# Substitutions in a minibinder against a PadR family regulator

The target was a PadR family transcriptional regulator from Bacillota, possibly a single domain of it.

Target sequence: MSTSQMLKGILEGCLLAIISEGEIYGYEMSEKLAKYGFTMASEGSIYPLLIRMQKEGLITSVMKESPSGPKRKYYTLTEKGEEVT

Starting minibinder sequence: GPAKRAKLVLRYKGKVIAEKLIKKSEADKDGIYPLPVIYKDSDGDTIKTTAFIDLDELEAGGQNNQVSFTIANDSKKPKELDLSDFTIEAEFLN

Predicted complex (target, then binder):
Amino acid sequence: MSTSQMLKGILEGCLLAIISEGEIYGYEMSEKLAKYGFTMASEGSIYPLLIRMQKEGLITSVMKESPSGPKRKYYTLTEKGEEVT
Amino acid sequence: GPAKRAKLVLRYKGKVIAEKLIKKSEADKDGIYPLPVIYKDSDGDTIKTTAFIDLDELEAGGQNNQVSFTIANDSKKPKELDLSDFTIEAEFLN
Repeated sequence: MSTSQMLKGILEGCLLAIISEGEIYGYEMSEKLAKYGFTMASEGSIYPLLIRMQKEGLITSVMKESPSGPKRKYYTLTEKGEEVT
Repeated sequence: GPAKRAKLVLRYKGKVIAEKLIKKSEADKDGIYPLPVIYKDSDGDTIKTTAFIDLDELEAGGQNNQVSFTIANDSKKPKELDLSDFTIEAEFLN
């Protein structure tokens, strides 16, 4: 396992933990990751991981309309995702 | 045989902001193609970001697939993007 693969696995675990705390959208996740010290992760690191985790059945998403803000994709854990956290 | 290329058109509020012919083999193992994009938004700000385009989903589901974005680290003008402002279209070619 390469260092790059290990860092991606750690980041996936952090994203799952963040999502397990409550429904959250991608911009808010990136802010929490920076607060937790993942300031060296590229802006592009989160979305490919979210897409992969969704394809693996760990998370699901729903678009929510906001009358006063941007339309956002909110993420939650599936039953499978809850079992691995 | 199955399509090997895709002509991608990305729009912001109806205006084309990227147009590119790609090979499907340039996507990652999950079928995701990262498309760097620089555009001027409706406030006049220059936005640098990457569109992550799911080629498998576009090919299967057609033109209404949602595009995921992240904000490039433009320290002068960080902004949350509104996904409803964007559309992605693809023409799949041999």

All structures and binding effects described here came from computation, and none was measured.

## Q66F

The binder's Q66, in a loop, only grazed M63 and K73 of the target. The predicted outcome of Q66F for engagement of the target was essentially no change, and the starting design remained the parent sequence. The phenylalanine rested against target M63, a chemically reasonable pairing that apparently added little.

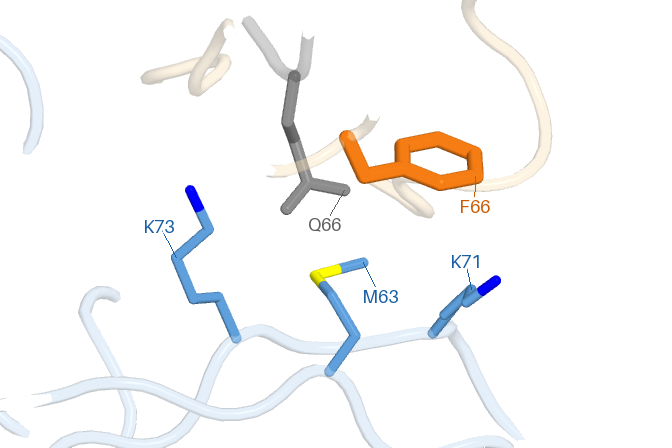
Q66F near target M63, K71 and K73, with the old side chain in gray, the new one in orange and target residues in blue. Here and below, any dashes link polar atoms that lie close in one sampled model; a bond that most other predictions lack is treated as absent in the text.

## E80F

The binder's loop residue E80 lay against target Y27, P70 and R72 and formed a salt bridge with the arginine. With E80F, the binder was predicted to grip the target less well, so glutamate was kept. The variant could not be placed reliably on the target. An aromatic ring can stack with tyrosine or arginine, but here it probably could not make up for the lost charge pair.

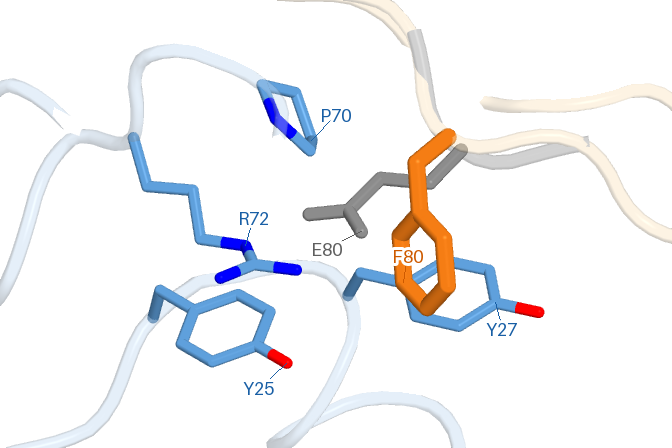
E80F, laid onto the parent's pose, with target Y25, Y27, P70 and R72.

## K23D + P78K + T87E

This variant changed K23 in the binder's second strand, P78 in a loop and T87 in the sixth strand, none of which had a persistent target contact. The prediction flagged K23D + P78K + T87E as probably binding more tightly, and it became the parent sequence.

D23 and E87 still made no lasting contact, while K78 brushed target Y27 and E31. Attraction between the lysine and target E31 may have helped, as may freeing the loop from proline's constraint. No substitution was tested alone, however, and so light a contact does not clearly explain the gain.

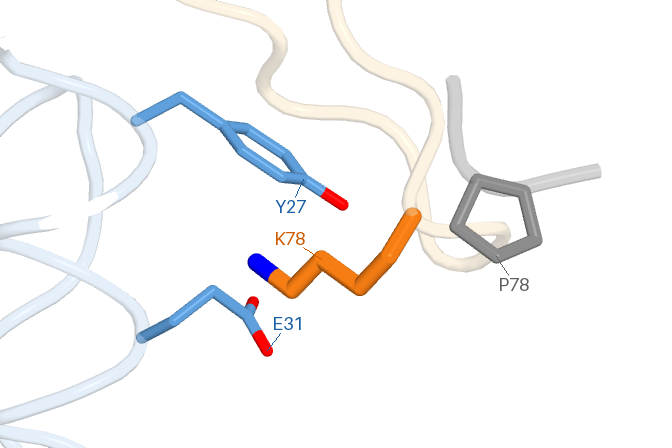
P78K beside target Y27 and E31.

## N73Y

N73, in the binder's fifth strand, was linked to target E43 by a backbone hydrogen bond. The computed outcome of N73Y was a loss of engagement, and the substitution was dropped. The tyrosine lay against target Y27 and made a backbone hydrogen bond with target Y47 instead, while binder F52 lost its contact with target I51. The larger side chain may have shifted the binder's seating at a cost that its new contacts did not repay.

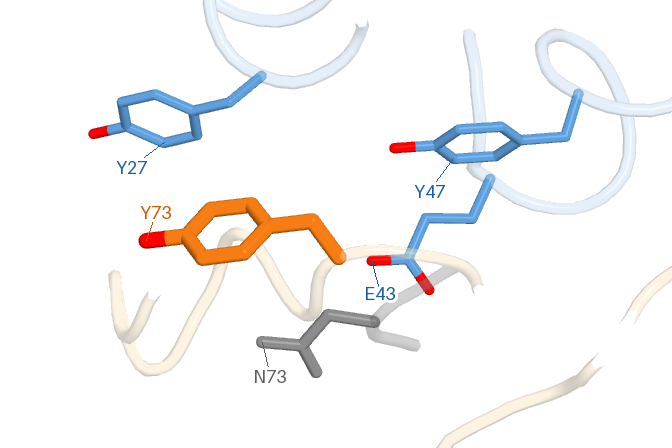
N73Y with target Y27, E43 and Y47.

## E80H

In the parent sequence as it now stood, E80 touched target Y27 and kept its salt bridge to target R72. With E80H, the modelled grip on the target was far worse, and the parent was retained. No dependable binding geometry emerged. Histidine is polar but mostly uncharged at neutral pH, so the result suggested that hydrogen bonding ability alone could not replace the carboxylate.

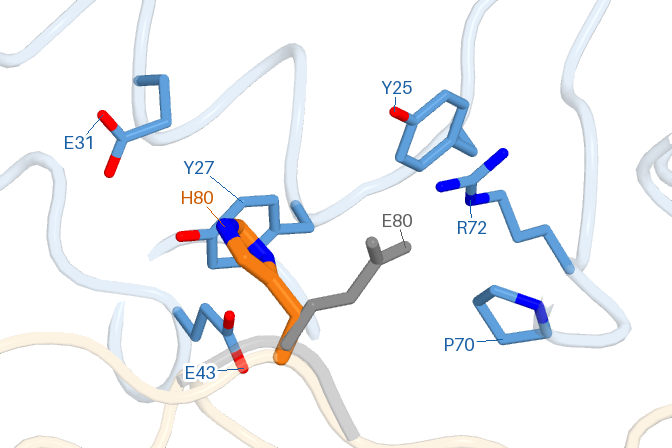
E80H, superimposed on the parent's pose, with target Y25, Y27, E31, E43, P70 and R72.

## E80Y + D82R + S84H

These substitutions fell in one binder loop, where E80 paired with target R72, D82 touched target P70 and hydrogen bonded to the backbone of target K71, and S84 rested on that lysine. E80Y + D82R + S84H was flagged as probably far looser in predicted binding than the parent sequence and was set aside.

Its position on the target was uncertain. Removing two acids and adding an arginine beside target K71 and R72 plausibly turned attraction into repulsion, although the share of each substitution could not be separated.

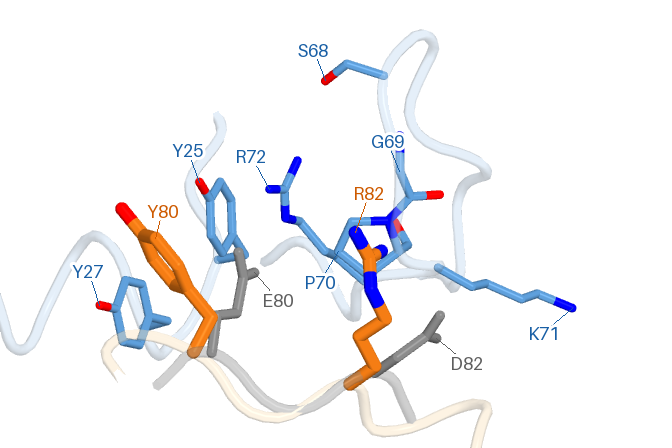
E80Y and D82R, laid onto the parent's pose, with target residues including Y27, P70, K71 and R72.

## E80M

Methionine replaced the binder's E80, the partner of target Y27 and R72, with a flexible, neutral side chain of similar length. The predicted outcome for engagement was a large loss, and E80 stayed. The model gave no trustworthy arrangement of the complex. Since methionine roughly preserves glutamate's reach, the missing charge was a likelier cause than poor steric fit.

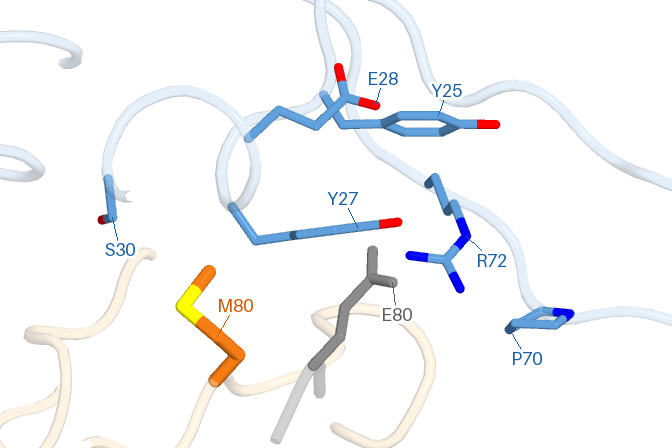
E80M with target Y25, Y27, E28, S30, P70 and R72.

## D82L

The binder's loop residue D82 contacted target P70 and hydrogen bonded to the backbone of target K71. With D82L, the binder was predicted to grip the target better, and leucine was carried forward in the parent sequence.

L82 kept the contact with target P70 but gave up the hydrogen bond. Elsewhere, binder D30 moved its packing from target K55 to R52 and lost its backbone hydrogen bond with K55. Binder D56 gained a salt bridge to that lysine, and binder F52 parted from target I51. A nonpolar side chain probably suited the proline ring better, though these distant adjustments may also have contributed.

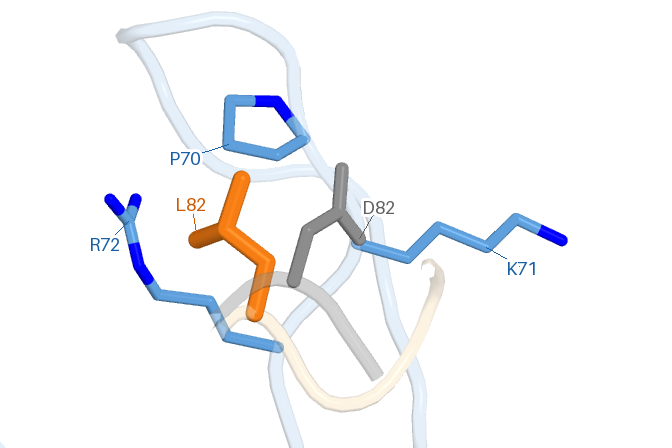
D82L beside target P70, K71 and R72.

## I32R + I71T + L82K

I32, in the binder's third strand, sat against target I51. I71, in the fifth, lightly touched target E43 and Y47, and L82 covered target P70. The calculation marked I32R + I71T + L82K as probably much looser than the parent sequence, which was kept.

No reliable complex was obtained. Two hydrophobic contact residues had become positively charged near the target's basic R52, K55, K71 and R72, which could have spoiled both packing and electrostatics. Threonine at position 71 might also have disturbed the binder's own fold.

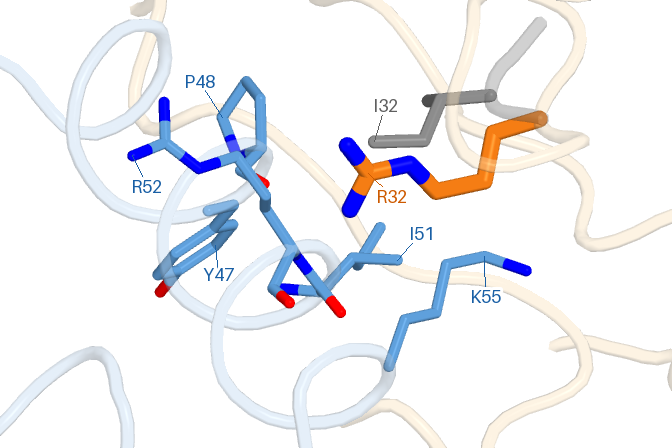
I32R, overlaid on the parent's pose, with target Y47, P48, I51, R52 and K55.

## D56E

D56, in the binder's first helix, formed a salt bridge with target K55, and glutamate lengthened it by one methylene group without changing its charge. The computed outcome of D56E was a large loss of engagement, so aspartate was retained. The variant had no well-defined placement. The site may demand the shorter side chain, but the contacts did not explain an effect of this size.

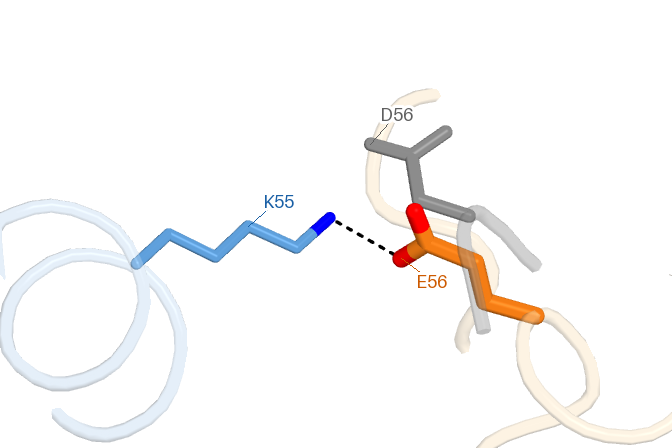
D56E with target K55.

## A60K + T70A + N73L

A60, in the binder's first helix, had no consistent target contact. In the fifth strand, T70 leaned on target Y47 and N73 shared a backbone hydrogen bond with target E43. With A60K + T70A + N73L, the binder was expected to hold the target far less well, and the parent sequence stood.

The new contacts could not be assigned with confidence. Alanine offers less surface to a tyrosine ring, and leucine may have unsettled the strand near target E43, but no single substitution could be blamed.

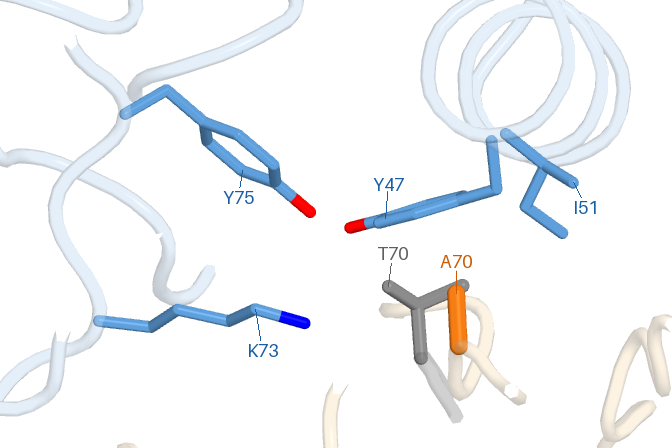
T70A with target Y47, I51, K73 and Y75.

## F52L + F69N + E80F

F52, in the binder's fourth strand, lay across G44, Y47 and P48 of a target helix. F69, in the fifth, made a backbone hydrogen bond with target K73, and E80 met target Y27 and R72. F52L + F69N + E80F was flagged as probably far weaker in modelled binding and was not adopted.

Its binding mode was unresolved. E80F had already been unfavorable alone in an earlier parent, so the result did not establish whether either original phenylalanine was needed.

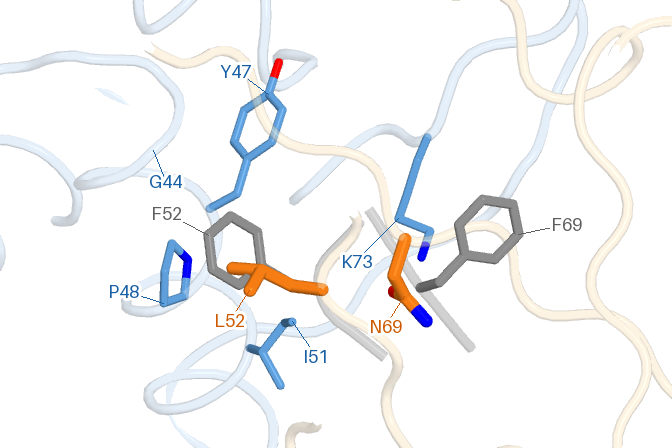
F52L and F69N, laid onto the parent's pose, with target G44, Y47, P48, I51 and K73.

## D30L + A72K + S84A

The binder's loop residue D30 touched target R52, A72 in the fifth strand fitted against target E43 and Y47, and S84 skimmed target M63, P70 and K71. The predicted outcome of D30L + A72K + S84A was a large loss of engagement, leaving the parent sequence unchanged.

The variant found no convincing position on the target. Losing an acid beside target R52 and crowding a lysine into alanine's space were both plausible causes, neither tested in isolation.

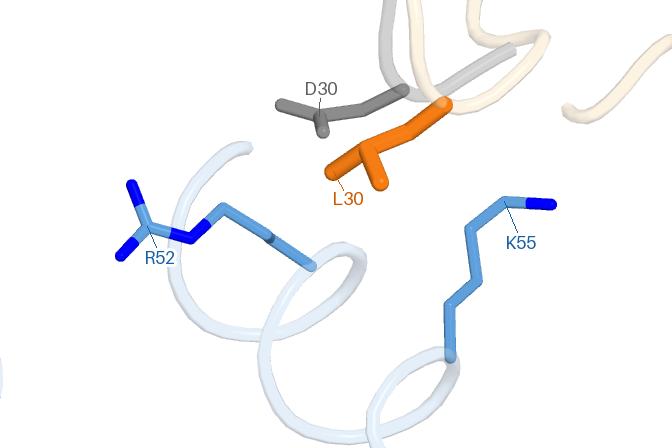
D30L, superimposed on the parent's pose, with target R52 and K55.

## T70M

T70, in the binder's fifth strand, packed only against target Y47. With T70M, the binder was predicted to grip the target far better, and this variant became the parent sequence.

The methionine reached target Y47, I51, K73 and Y75, spanning helix and strand residues. Binder D30 regained its backbone hydrogen bond with target K55, and binder D54 and Q66 settled against target I51 and M63, respectively, while binder F52 lost contact with target Y47. The long, flexible, nonpolar side chain probably filled a largely hydrophobic recess that threonine was too short to occupy.

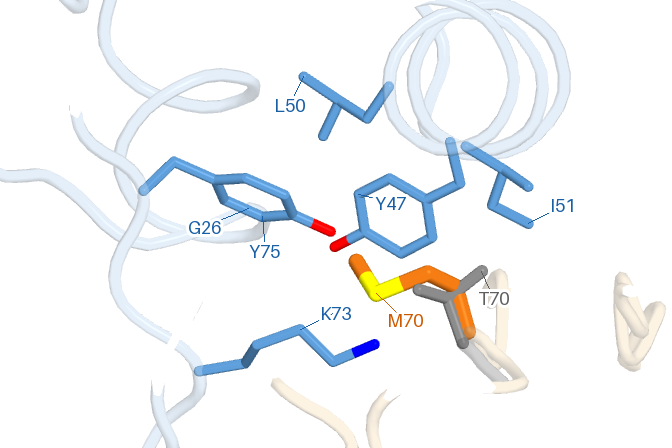
T70M among target G26, Y47, L50, I51, K73 and Y75.

## I32W

In the new parent sequence, the third-strand residue I32 contacted target I51 and R52. The prediction flagged I32W as probably binding far more loosely, and isoleucine was kept. No credible docked structure resulted. Tryptophan is also hydrophobic, so its large, rigid ring was the likely problem in a space that accommodated isoleucine.

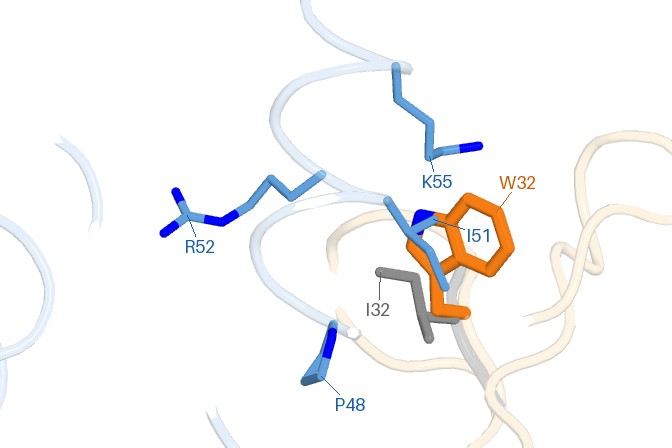
I32W, overlaid on the parent's pose, with target P48, I51, R52 and K55.

## E80K

E80K reversed the charge of the binder residue that rested on target Y27 and paired with target R72. Its computed outcome for engagement was a large loss, and it was not carried forward. The variant's placement was again uncertain. Lysine would be expected to repel the arginine, but the losses with phenylalanine, histidine and methionine suggested that removing the carboxylate was already damaging.

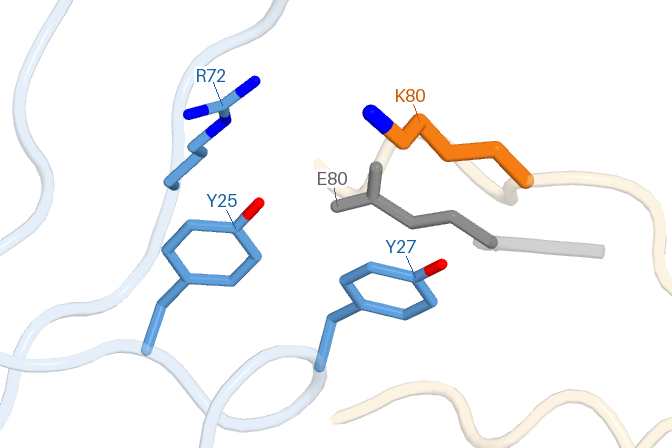
E80K with target Y25, Y27 and R72.

## The final design and what the predictions favor

The best design combined K23D + T70M + P78K + D82L + T87E. It was predicted to engage the target far better than the starting design, through a confidently modelled interface.

Final sequence: GPAKRAKLVLRYKGKVIAEKLIDKSEADKDGIYPLPVIYKDSDGDTIKTTAFIDLDELEAGGQNNQVSFMIANDSKKKKELLLSDFEIEAEFLN

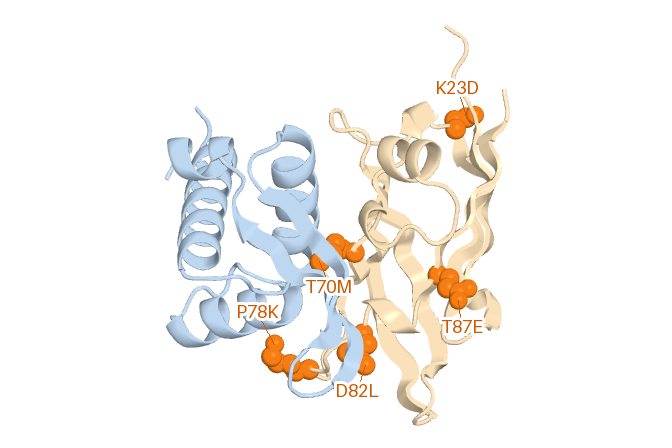
The whole final complex, with the target in pale blue, the binder in pale orange and side chains that differ from the start as orange spheres.

The predictions favor a binder that combines well-fitted nonpolar side chains with acids facing the target's basic residues. The clearest preferences are a long, flexible hydrophobic residue such as methionine at binder position 70, against target Y47, I51, K73 and Y75; leucine at 82, against target P70; and glutamate at 80, paired with target R72. Single substitutions also support keeping isoleucine at 32 beside target I51, aspartate at 56 beside target K55 and asparagine at 73 beside target E43.

Other modelled contacts were never tested individually. These include binder D30 and D54 in salt bridges with target R52 and K55, respectively, the aromatic F52 on target G44 and P48, the small A72 on target E43 and Y47, and F69 and L83 at target K73.

The predictions disfavor removing the acid at binder position 80, placing bulky aromatics at 32 or 73, and lengthening the acid at 56. On the weaker evidence of combined substitutions, they also disfavor positive charge at 32 or 82, close to the target's own lysines and arginines.